# A nanobody against a bacterial DUF1801 protein

Our target is a bacterial DUF1801 domain-containing protein: MTTDAVAALLEDIRVLGENQHQLVQTVRMHLCHLFPAIKEEVKYGGIVFSQDGPFCGVYAYTQHVSVELSQGAKIRDAWGFLQGSGQFRRHLKLRCMADVAQQHLDDYLLLAYQATKH

Our starting binder is a nanobody: QVQLQESGGGLVQAGGSLRLSCAASGRTSSIGAMGWFRQAPGKEREFVAAISRSGRITKYVDSVKGRFTISRDNSKNTVYLEMNSLKPEDTAVYYCGALLIGTTNPKRASEYAYWGQGTQVTVSS

The predicted pose of the binder on its target:
């Protein structure tokens, strides 16, 4: 499941912050649960997730973790947590563990996958 | 196992600079983040700076930000601490430490698996 490159990136994230490390690991666990055959690879300083093509990524920053949704602009944003203004991409900002449930991460991950199928 | 050897300490006037080195040998593939700590007489060993295994992520204690730079050269298994604008309160024995891969908190001395012998830095007025 975890490649050498992903493991190396996680070691960097530990130094960045324990909160960011926890959040990244939690996002990875949710994705593996929702999509058991999902693939991970390190790109652009984060982890890109693919099933039948890439559909999201997770990126750790100094004050938050961003979950980027490749076709997020296609998602009808019922809860209003999507950020970004580009043509295709949207993202969630997770600052603490409570945000995982409060921002409906699992729902957005499922929608993000579906958005790449249209 | 892993051996760490510090060098580069010495006596310097306030405002001066020193560059500390920490060479790692042995089973270096098991090393994750590395850090610098310092200990003044009668005080606990305190965190100064840490650098991730890749060298891309660094942390500093607030009192040294903007004055000290940590870096590493993985081809030489060596970590550096460039110390500029030194102050008398920087006087201490500086210790290099290594965390094993998977260890969680680079600011906590008790998490470090290996330590060097220390190098004295003395900053005079």
């Amino acid at each position: 499941m975890t490649t050498d490159a992903v493991a190396a990136l996680l070691e960097d994230i530990r130094v960045l912050g324990e909160n960011q490390h926890q959040l990244v690991q939690t996002v990875r666990m949710h994705l593996c649960h929702l999509f058991p055959a999902i693939k991970e690879e390190v790109k652009y300083g984060g982890i890109v997730f693919s099933q039948d093509g890439p559909f999201c990524g997770v990126y750790a920053y100094t004050q938050h973790v961003s979950v980027e949704l490749s076709q997020g602009a296609k998602i009808r944003d019922a809860w209003g947590f999507l950020q970004g203004s580009g043509q295709f991409r949207r993202h969630l900002k997770l600052r603490c563990m409570a945000d995982v449930a409060q921002q409906h991460l699992d729902d957005y991950l499922l929608l993000a996958y579906q958005a790449t199928k249209h | 196992q892993v051996q760490l050897q510090e060098s580069g300490g010495g006596l310097v006037q306030a405002g001066g600079s020193l560059r500390l080195s920490c060479a790692a040998s042995g089973r270096t593939s098991s090393i994750g983040a590395m850090g610098w700590f310092r200990q003044a007489p009668g005080k606990e060993r305190e965190f100064v700076a840490a650098i991730s295994r890749s060298g891309r992520i660094t942390k500093y204690v607030d009192s040294v930000k903007g004055r000290f730079t940590i870096s590493r050269d993985n081809s030489k298994n060596t970590v550096y601490l460039e110390m500029n604008s030194l102050k008398p309160e920087d006087t201490a024995v500086y210790y290099c430490g290594a965390l094993l891969i998977g260890t969680t908190n680079p600011k906590r001395a008790s998490e470090y698996a290996y330590w060097g012998q220390g190098t004295q830095v003395t900053v005079s007025s």

The site is a helical stretch of the target from Ala8 to Glu18, with Val42 and Thr62 nearby. It mixes charged residues (Glu11, Asp12, Arg14, Glu18) with hydrophobic ones (Leu9, Ile13, Val15, Leu16). Numbering runs sequentially along each chain, without an antibody scheme.

Every structure and every change in binding here is computed from a predicted interface, not measured. Each round mutates the incumbent, the best nanobody so far. The starting design has no reliable placement on the target.

## The CDR3 and CDR2 loops

Round 1 changes proline 106 to isoleucine, in CDR3, and is predicted to be neutral. Neither version settles onto the target, so we have no contacts to compare, and the starting design stays.

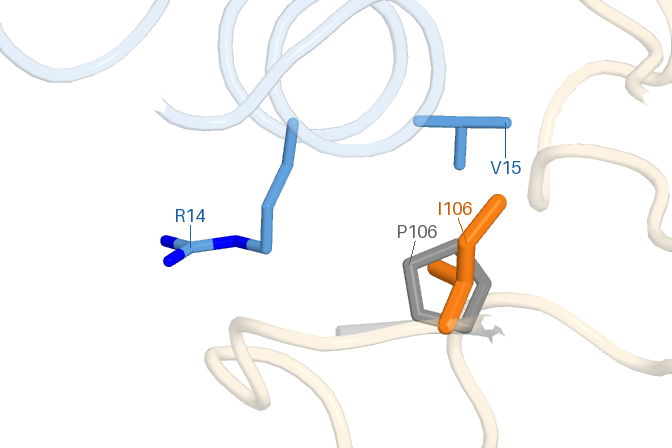
Proline 106 to isoleucine near target Arg14 and Val15, with the old side chain gray, the new one orange and target residues blue. These views use one predicted model apiece and draw its polar contacts as dashes; the text counts only contacts that most of the models share.

In round 2, isoleucine 101 to proline, also in CDR3, is computed to be unfavorable. Proline restricts the backbone, which may not suit this loop, but without a dependable pose that is only a guess.

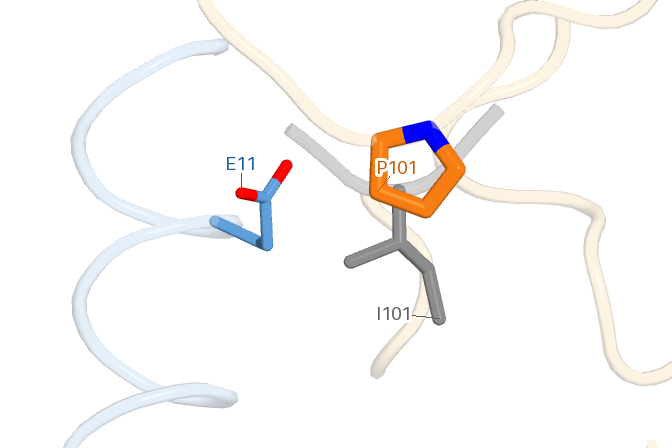
Isoleucine 101 to proline, with target Glu11.

Round 3 pairs lysine 59 to tyrosine in CDR2 with glycine 102 to aspartate in CDR3, and the modelled interaction gets weaker. The placement remains uncertain, and we cannot divide the loss between the two mutations.

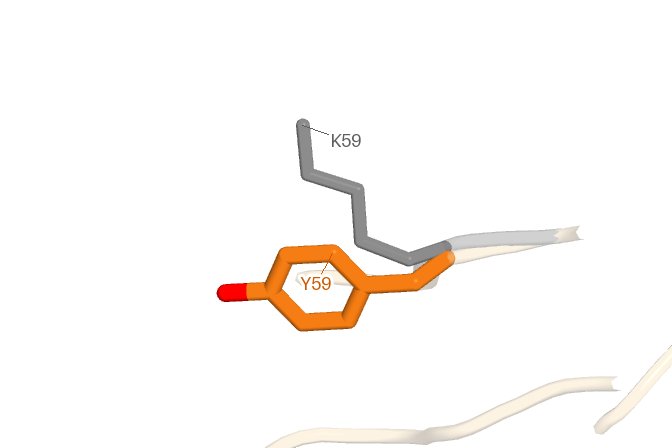
Lysine 59 to tyrosine, with the old binder laid onto the new pose and no target residue near enough to draw.

Round 4 takes threonine 104 to lysine, in CDR3, with essentially no predicted change. A long, positive side chain here leaves the binding mode unresolved, and we do not keep it.

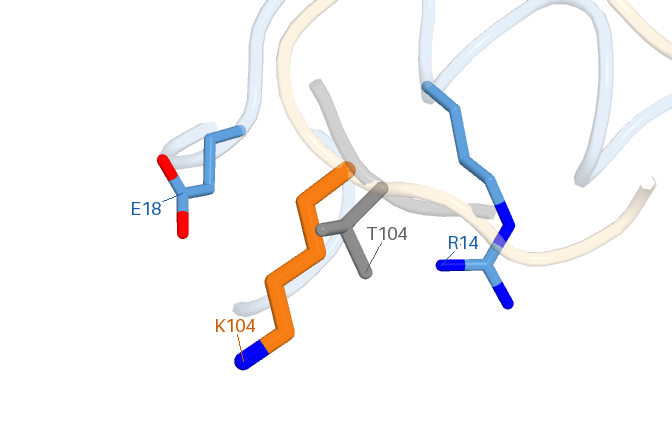
Threonine 104 to lysine, with target Arg14 and Glu18.

Arginine 56 to tyrosine, in CDR2, gives a predicted loss in round 5. An aromatic ring replaces a positive charge, but there are no trustworthy contacts to explain the result.

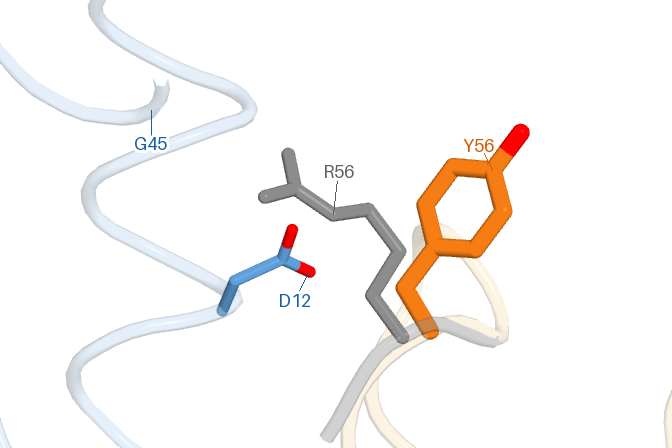
Arginine 56 to tyrosine, with target Asp12 and Gly45.

## The helix from Arg14 to Glu18

Round 6 changes threonine 104 to serine, and the modelled interaction gets much stronger. The nanobody now takes a defined position, with its Ser104 hydrogen bonding to target Arg14 and Glu18.

A hydroxyl can both donate and accept hydrogen bonds, which suits these oppositely charged neighbors. Threonine has one too, so I infer that its extra methyl group hinders the fit or the loop's shape. Lysine, longer and without a hydroxyl, offered no predicted benefit. The serine variant becomes the incumbent.

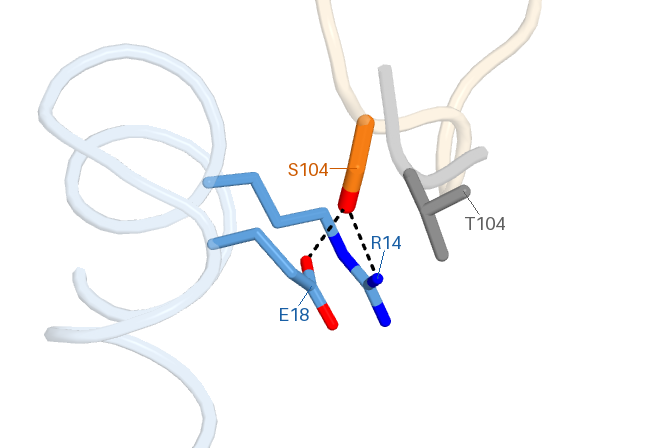
Threonine 104 to serine, with target Arg14 and Glu18.

Round 7 combines lysine 59 to arginine with threonine 103 to valine, for a large predicted gain. The binder's Lys59 lay against target Val15 and Leu16 and hydrogen bonded to the Leu16 backbone. Arg59 still rests on Val15 and bonds to the backbone of both, plausibly because its guanidinium group spreads its donors more widely. CDR3 position 103 only grazes target Arg14, before and after.

Elsewhere, binder Arg53 settles against target Glu11, and binder Arg53 and Ser54 gain backbone hydrogen bonds to Asp12, while Ser104 gives up its bond to target Arg14. This round alone cannot assign the credit. Both mutations go into the new incumbent.

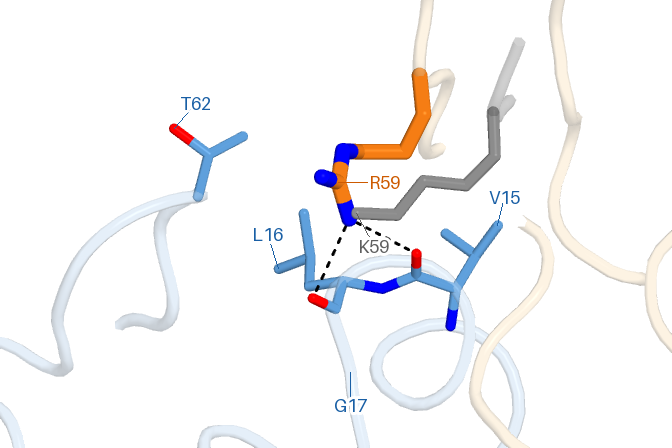
Lysine 59 to arginine, with target Val15, Leu16, Gly17 and Thr62.

## Around Glu11 and Asp12

In round 8, serine 54 to threonine in CDR2, together with isoleucine 101 to proline, is predicted to be deleterious. The binder's Thr54 keeps serine's hydrogen bonds to target Asp12 and adds some packing there. But where Ile101 leaned on target Glu11, proline hardly reaches it, and binder Arg53 loses its Glu11 contact too. The cost seems to lie around that glutamate, and the incumbent holds.

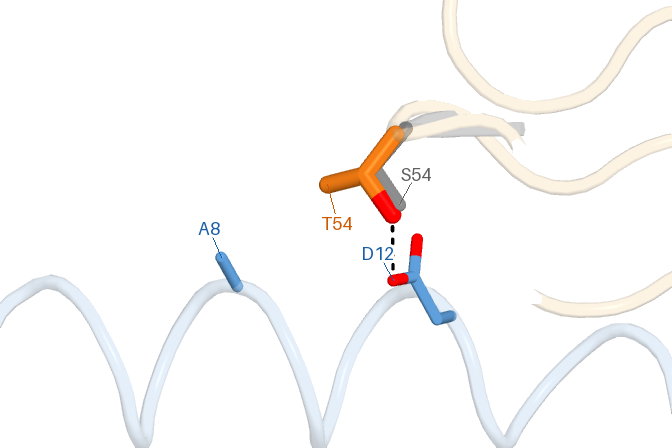
Serine 54 to threonine, with target Ala8 and Asp12.

Round 9 makes isoleucine 101 to proline alone, and it is computed to be strongly unfavorable. The contact with target Glu11 gives way to an uncertain placement of the whole nanobody. Isoleucine probably covers the aliphatic part of the glutamate in a way proline cannot. Since the previous pair fared less badly, Thr54 may have cushioned the loss.

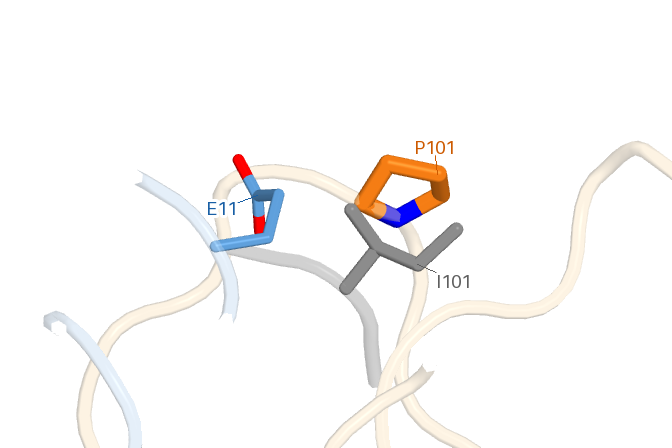
Isoleucine 101 to proline, with target Glu11.

Round 10 brings arginine 56 to asparagine and glycine 102 to aspartate, which are predicted to destabilize the complex greatly. In the incumbent, Arg56 lies along target Leu9 and Asp12 and forms a salt bridge with Asp12, while binder Gly102 makes backbone hydrogen bonds with Glu11 and Arg14. The variant has no clear pose. Asparagine cannot form that salt bridge, and aspartate adds bulk and negative charge near Glu11, so either could be responsible.

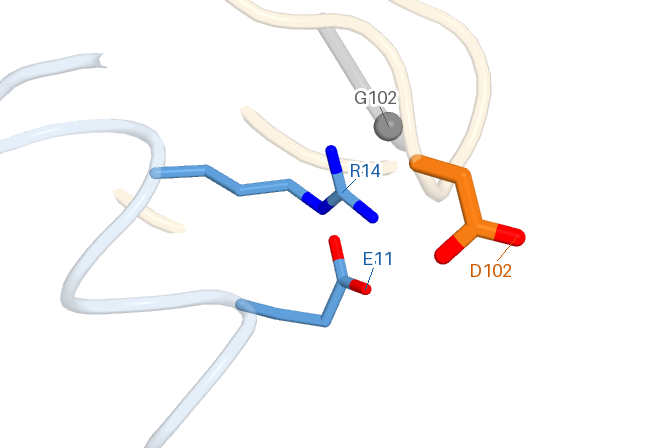
Glycine 102 to aspartate, with target Glu11 and Arg14.

## Loop residues along the helix

Alanine 50 to glycine in CDR2, with proline 106 to serine, produces a large predicted loss in round 11. The binder's Ala50 has no lasting contact with the target, whereas Pro106 sits against target Val15. The variant no longer docks convincingly. Serine gives up a rigid, nonpolar ring, and glycine could loosen CDR2, but the effects are not separable.

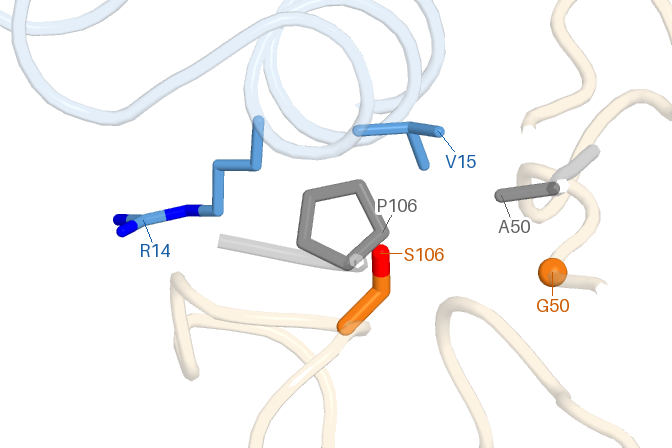
Proline 106 to serine and alanine 50 to glycine, with target Arg14 and Val15.

In round 12 we have serine 54 to asparagine and glycine 102 to aspartate, and the modelled interaction gets far weaker. Binder Ser54 was hydrogen bonded to target Asp12, and Gly102 to Glu11 and Arg14; now no reliable pose remains. Both mutations enlarge a small residue at a close polar contact, so crowding is plausible at either.

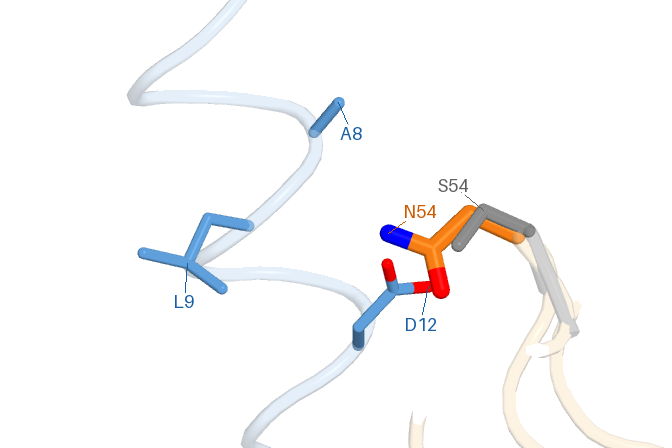
Serine 54 to asparagine, laid onto the earlier design's pose, with target Ala8, Leu9 and Asp12.

Round 13 changes glycine 32 to proline, in CDR1, and is predicted to be highly deleterious. The glycine only brushes target Glu11, yet the defined placement disappears. So light a contact does not explain the result; perhaps the loop needs a backbone shape that proline forbids.

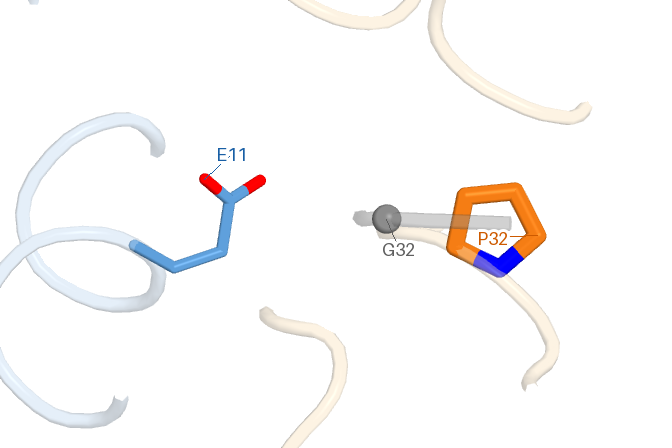
Glycine 32 to proline, laid onto the earlier design's pose, with target Glu11.

## The patch at Val15 and Leu16

Round 14 returns arginine 59 to lysine, and the predicted loss is large. Lysine touches target Val15 and Leu16 but keeps only the backbone bond to Leu16. Binder Ser104 regains its bond to target Arg14, while binder Arg53 leaves Glu11 and the backbone bonds from Arg53 and Ser54 to Asp12 vanish.

This reverses the contact changes of round 7 with Val103 still present. The binder's Arg59 therefore appears to drive that predicted gain, perhaps by seating all of CDR2, and it stays.

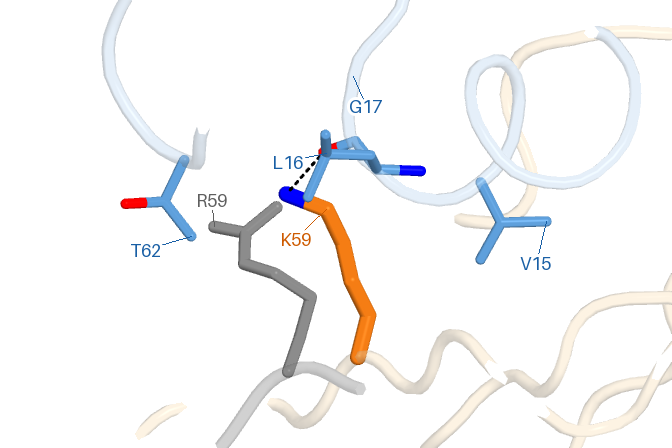
Arginine 59 to lysine, with target Val15, Leu16, Gly17 and Thr62.

Proline 106 to leucine, in round 15, is predicted to destabilize the complex severely. Proline's contact with target Val15 goes, along with any dependable pose. Leucine is hydrophobic too, so the ring's compactness or its hold on CDR3 probably matters. Isoleucine was neutral here in round 1, but that design had no settled interface to lose.

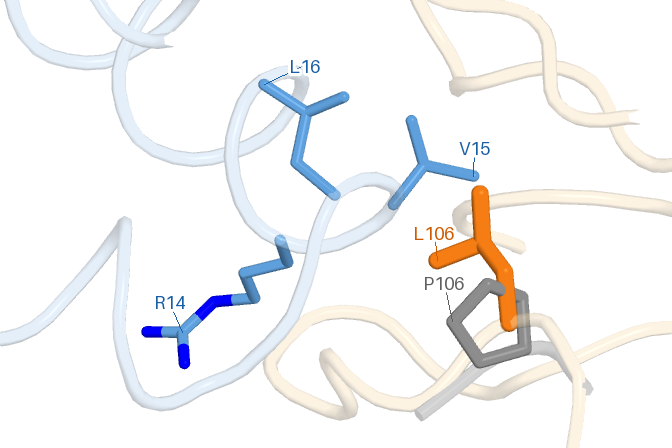
Proline 106 to leucine, laid onto the earlier design's pose, with target Arg14, Val15 and Leu16.

Round 16 joins serine 54 to asparagine with arginine 59 to tryptophan, and is computed to be very unfavorable. The old residues hydrogen bonded to target Asp12 and to the Val15 and Leu16 backbone, respectively; the new pair leaves the placement unresolved. A bulky indole is unlikely to reproduce arginine's bonds, though asparagine may share the blame.

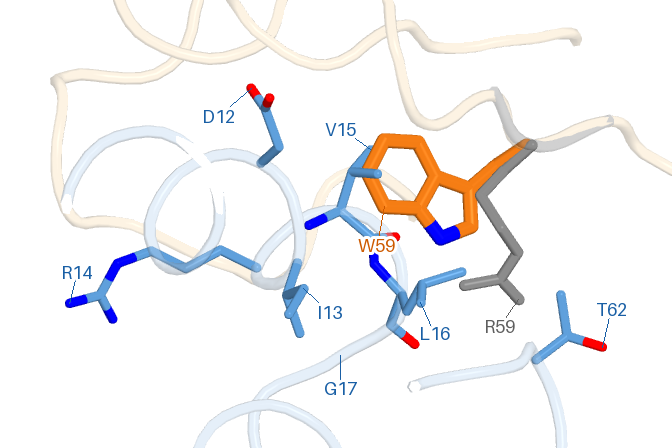
Arginine 59 to tryptophan, laid onto the earlier design's pose, with target Asp12 through Gly17 and Thr62.

In round 17, isoleucine 57 to leucine in CDR2, with arginine 59 to lysine, is predicted to be neutral. The binder's Leu57 keeps isoleucine's contacts with target Asp12, Ile13 and Leu16 but leaves Val15, and Lys59 retains only its bond to the Leu16 backbone. Meanwhile binder Ala33 meets Val15, and Ser104 both bonds to and rests against target Arg14.

Lysine alone brought a large predicted loss, so leucine evidently compensates, perhaps by letting the loops settle differently. With no net advantage, the incumbent remains.

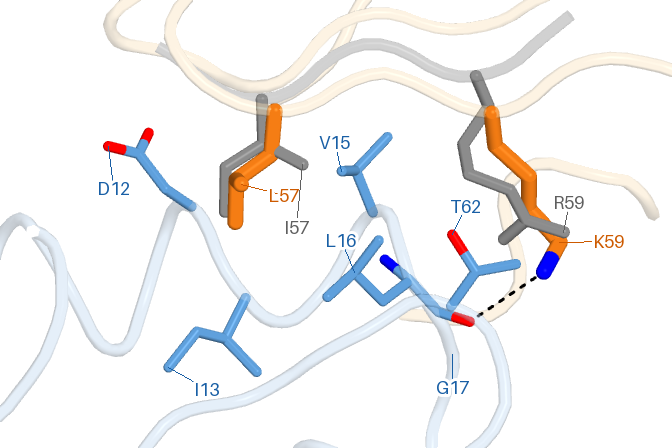
Isoleucine 57 to leucine and arginine 59 to lysine, with target Asp12, Ile13, Val15, Leu16, Gly17 and Thr62.

## The helix near Ala8

Round 18 changes isoleucine 51 to valine and arginine 53 to tyrosine, both in CDR2, and the modelled interaction weakens sharply. Binder position 51 loses a faint touch on target Val15. Tyr53 lies against target Ala8, giving up arginine's Glu11 contact and backbone bond to Asp12. Binder Arg56 also stops packing against Asp12, although Ser104 gains contact with target Arg14. I suspect the weakened hold on the acidic residues, but neither mutation is tested alone.

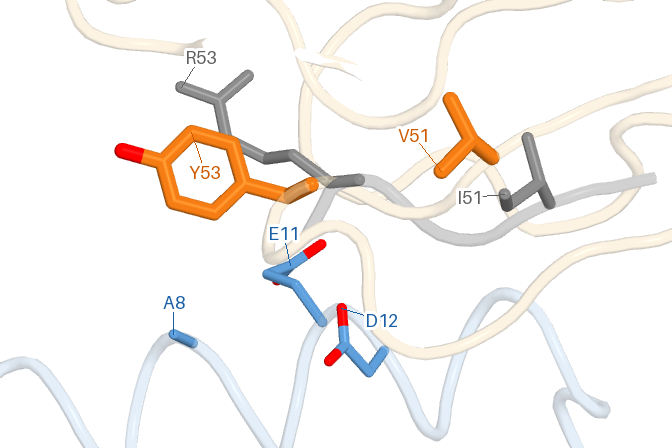
Arginine 53 to tyrosine and isoleucine 51 to valine, with target Ala8, Glu11 and Asp12.

## The interface as a whole

The best design comes from round 7, carrying lysine 59 to arginine, threonine 103 to valine and threonine 104 to serine. It has a well-defined modelled interface and a large predicted gain over the start.

Its sequence is: QVQLQESGGGLVQAGGSLRLSCAASGRTSSIGAMGWFRQAPGKEREFVAAISRSGRITRYVDSVKGRFTISRDNSKNTVYLEMNSLKPEDTAVYYCGALLIGVSNPKRASEYAYWGQGTQVTVSS

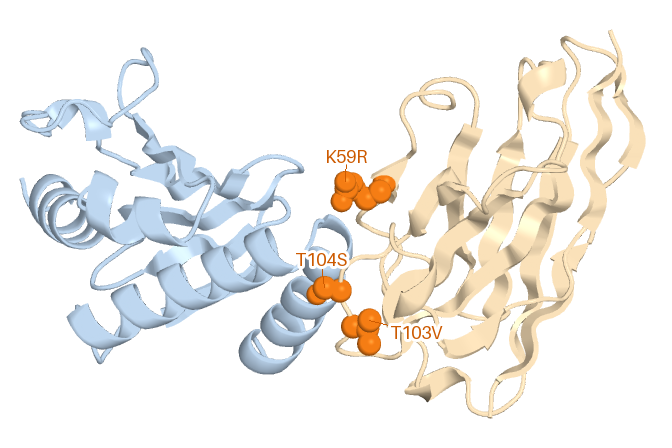
The final complex, with the target pale blue, the binder pale orange and side chains that differ from the start as orange spheres.

So what does this target want? The predictions favor a CDR2 that surrounds target Asp12, with small hydroxyl residues at binder positions 52 and 54, a salt bridge from Arg56, and Arg53 lying along target Glu11. They favor an aliphatic residue at binder position 57 against target Ile13 and Leu16, and arginine at 59 to reach the Val15 and Leu16 backbone. Lysine matches it only when paired with Leu57.

In CDR3, they favor Ile101 against target Glu11, Gly102 for backbone bonds to Glu11 and Arg14, a small serine at 104 beside Glu18, and Pro106 against Val15. Binder Val103 comes along without evidence of a benefit of its own.

The predictions argue against proline at binder positions 32 and 101, and against leucine at 106. Aspartate at 102, asparagine at 54 or 56, and aromatics at 53 or 59 also accompany predicted losses, though always alongside another mutation. Above all, they favor preserving the close hydrogen bonds along this helix, where a single methyl group on the binder can change the modelled outcome.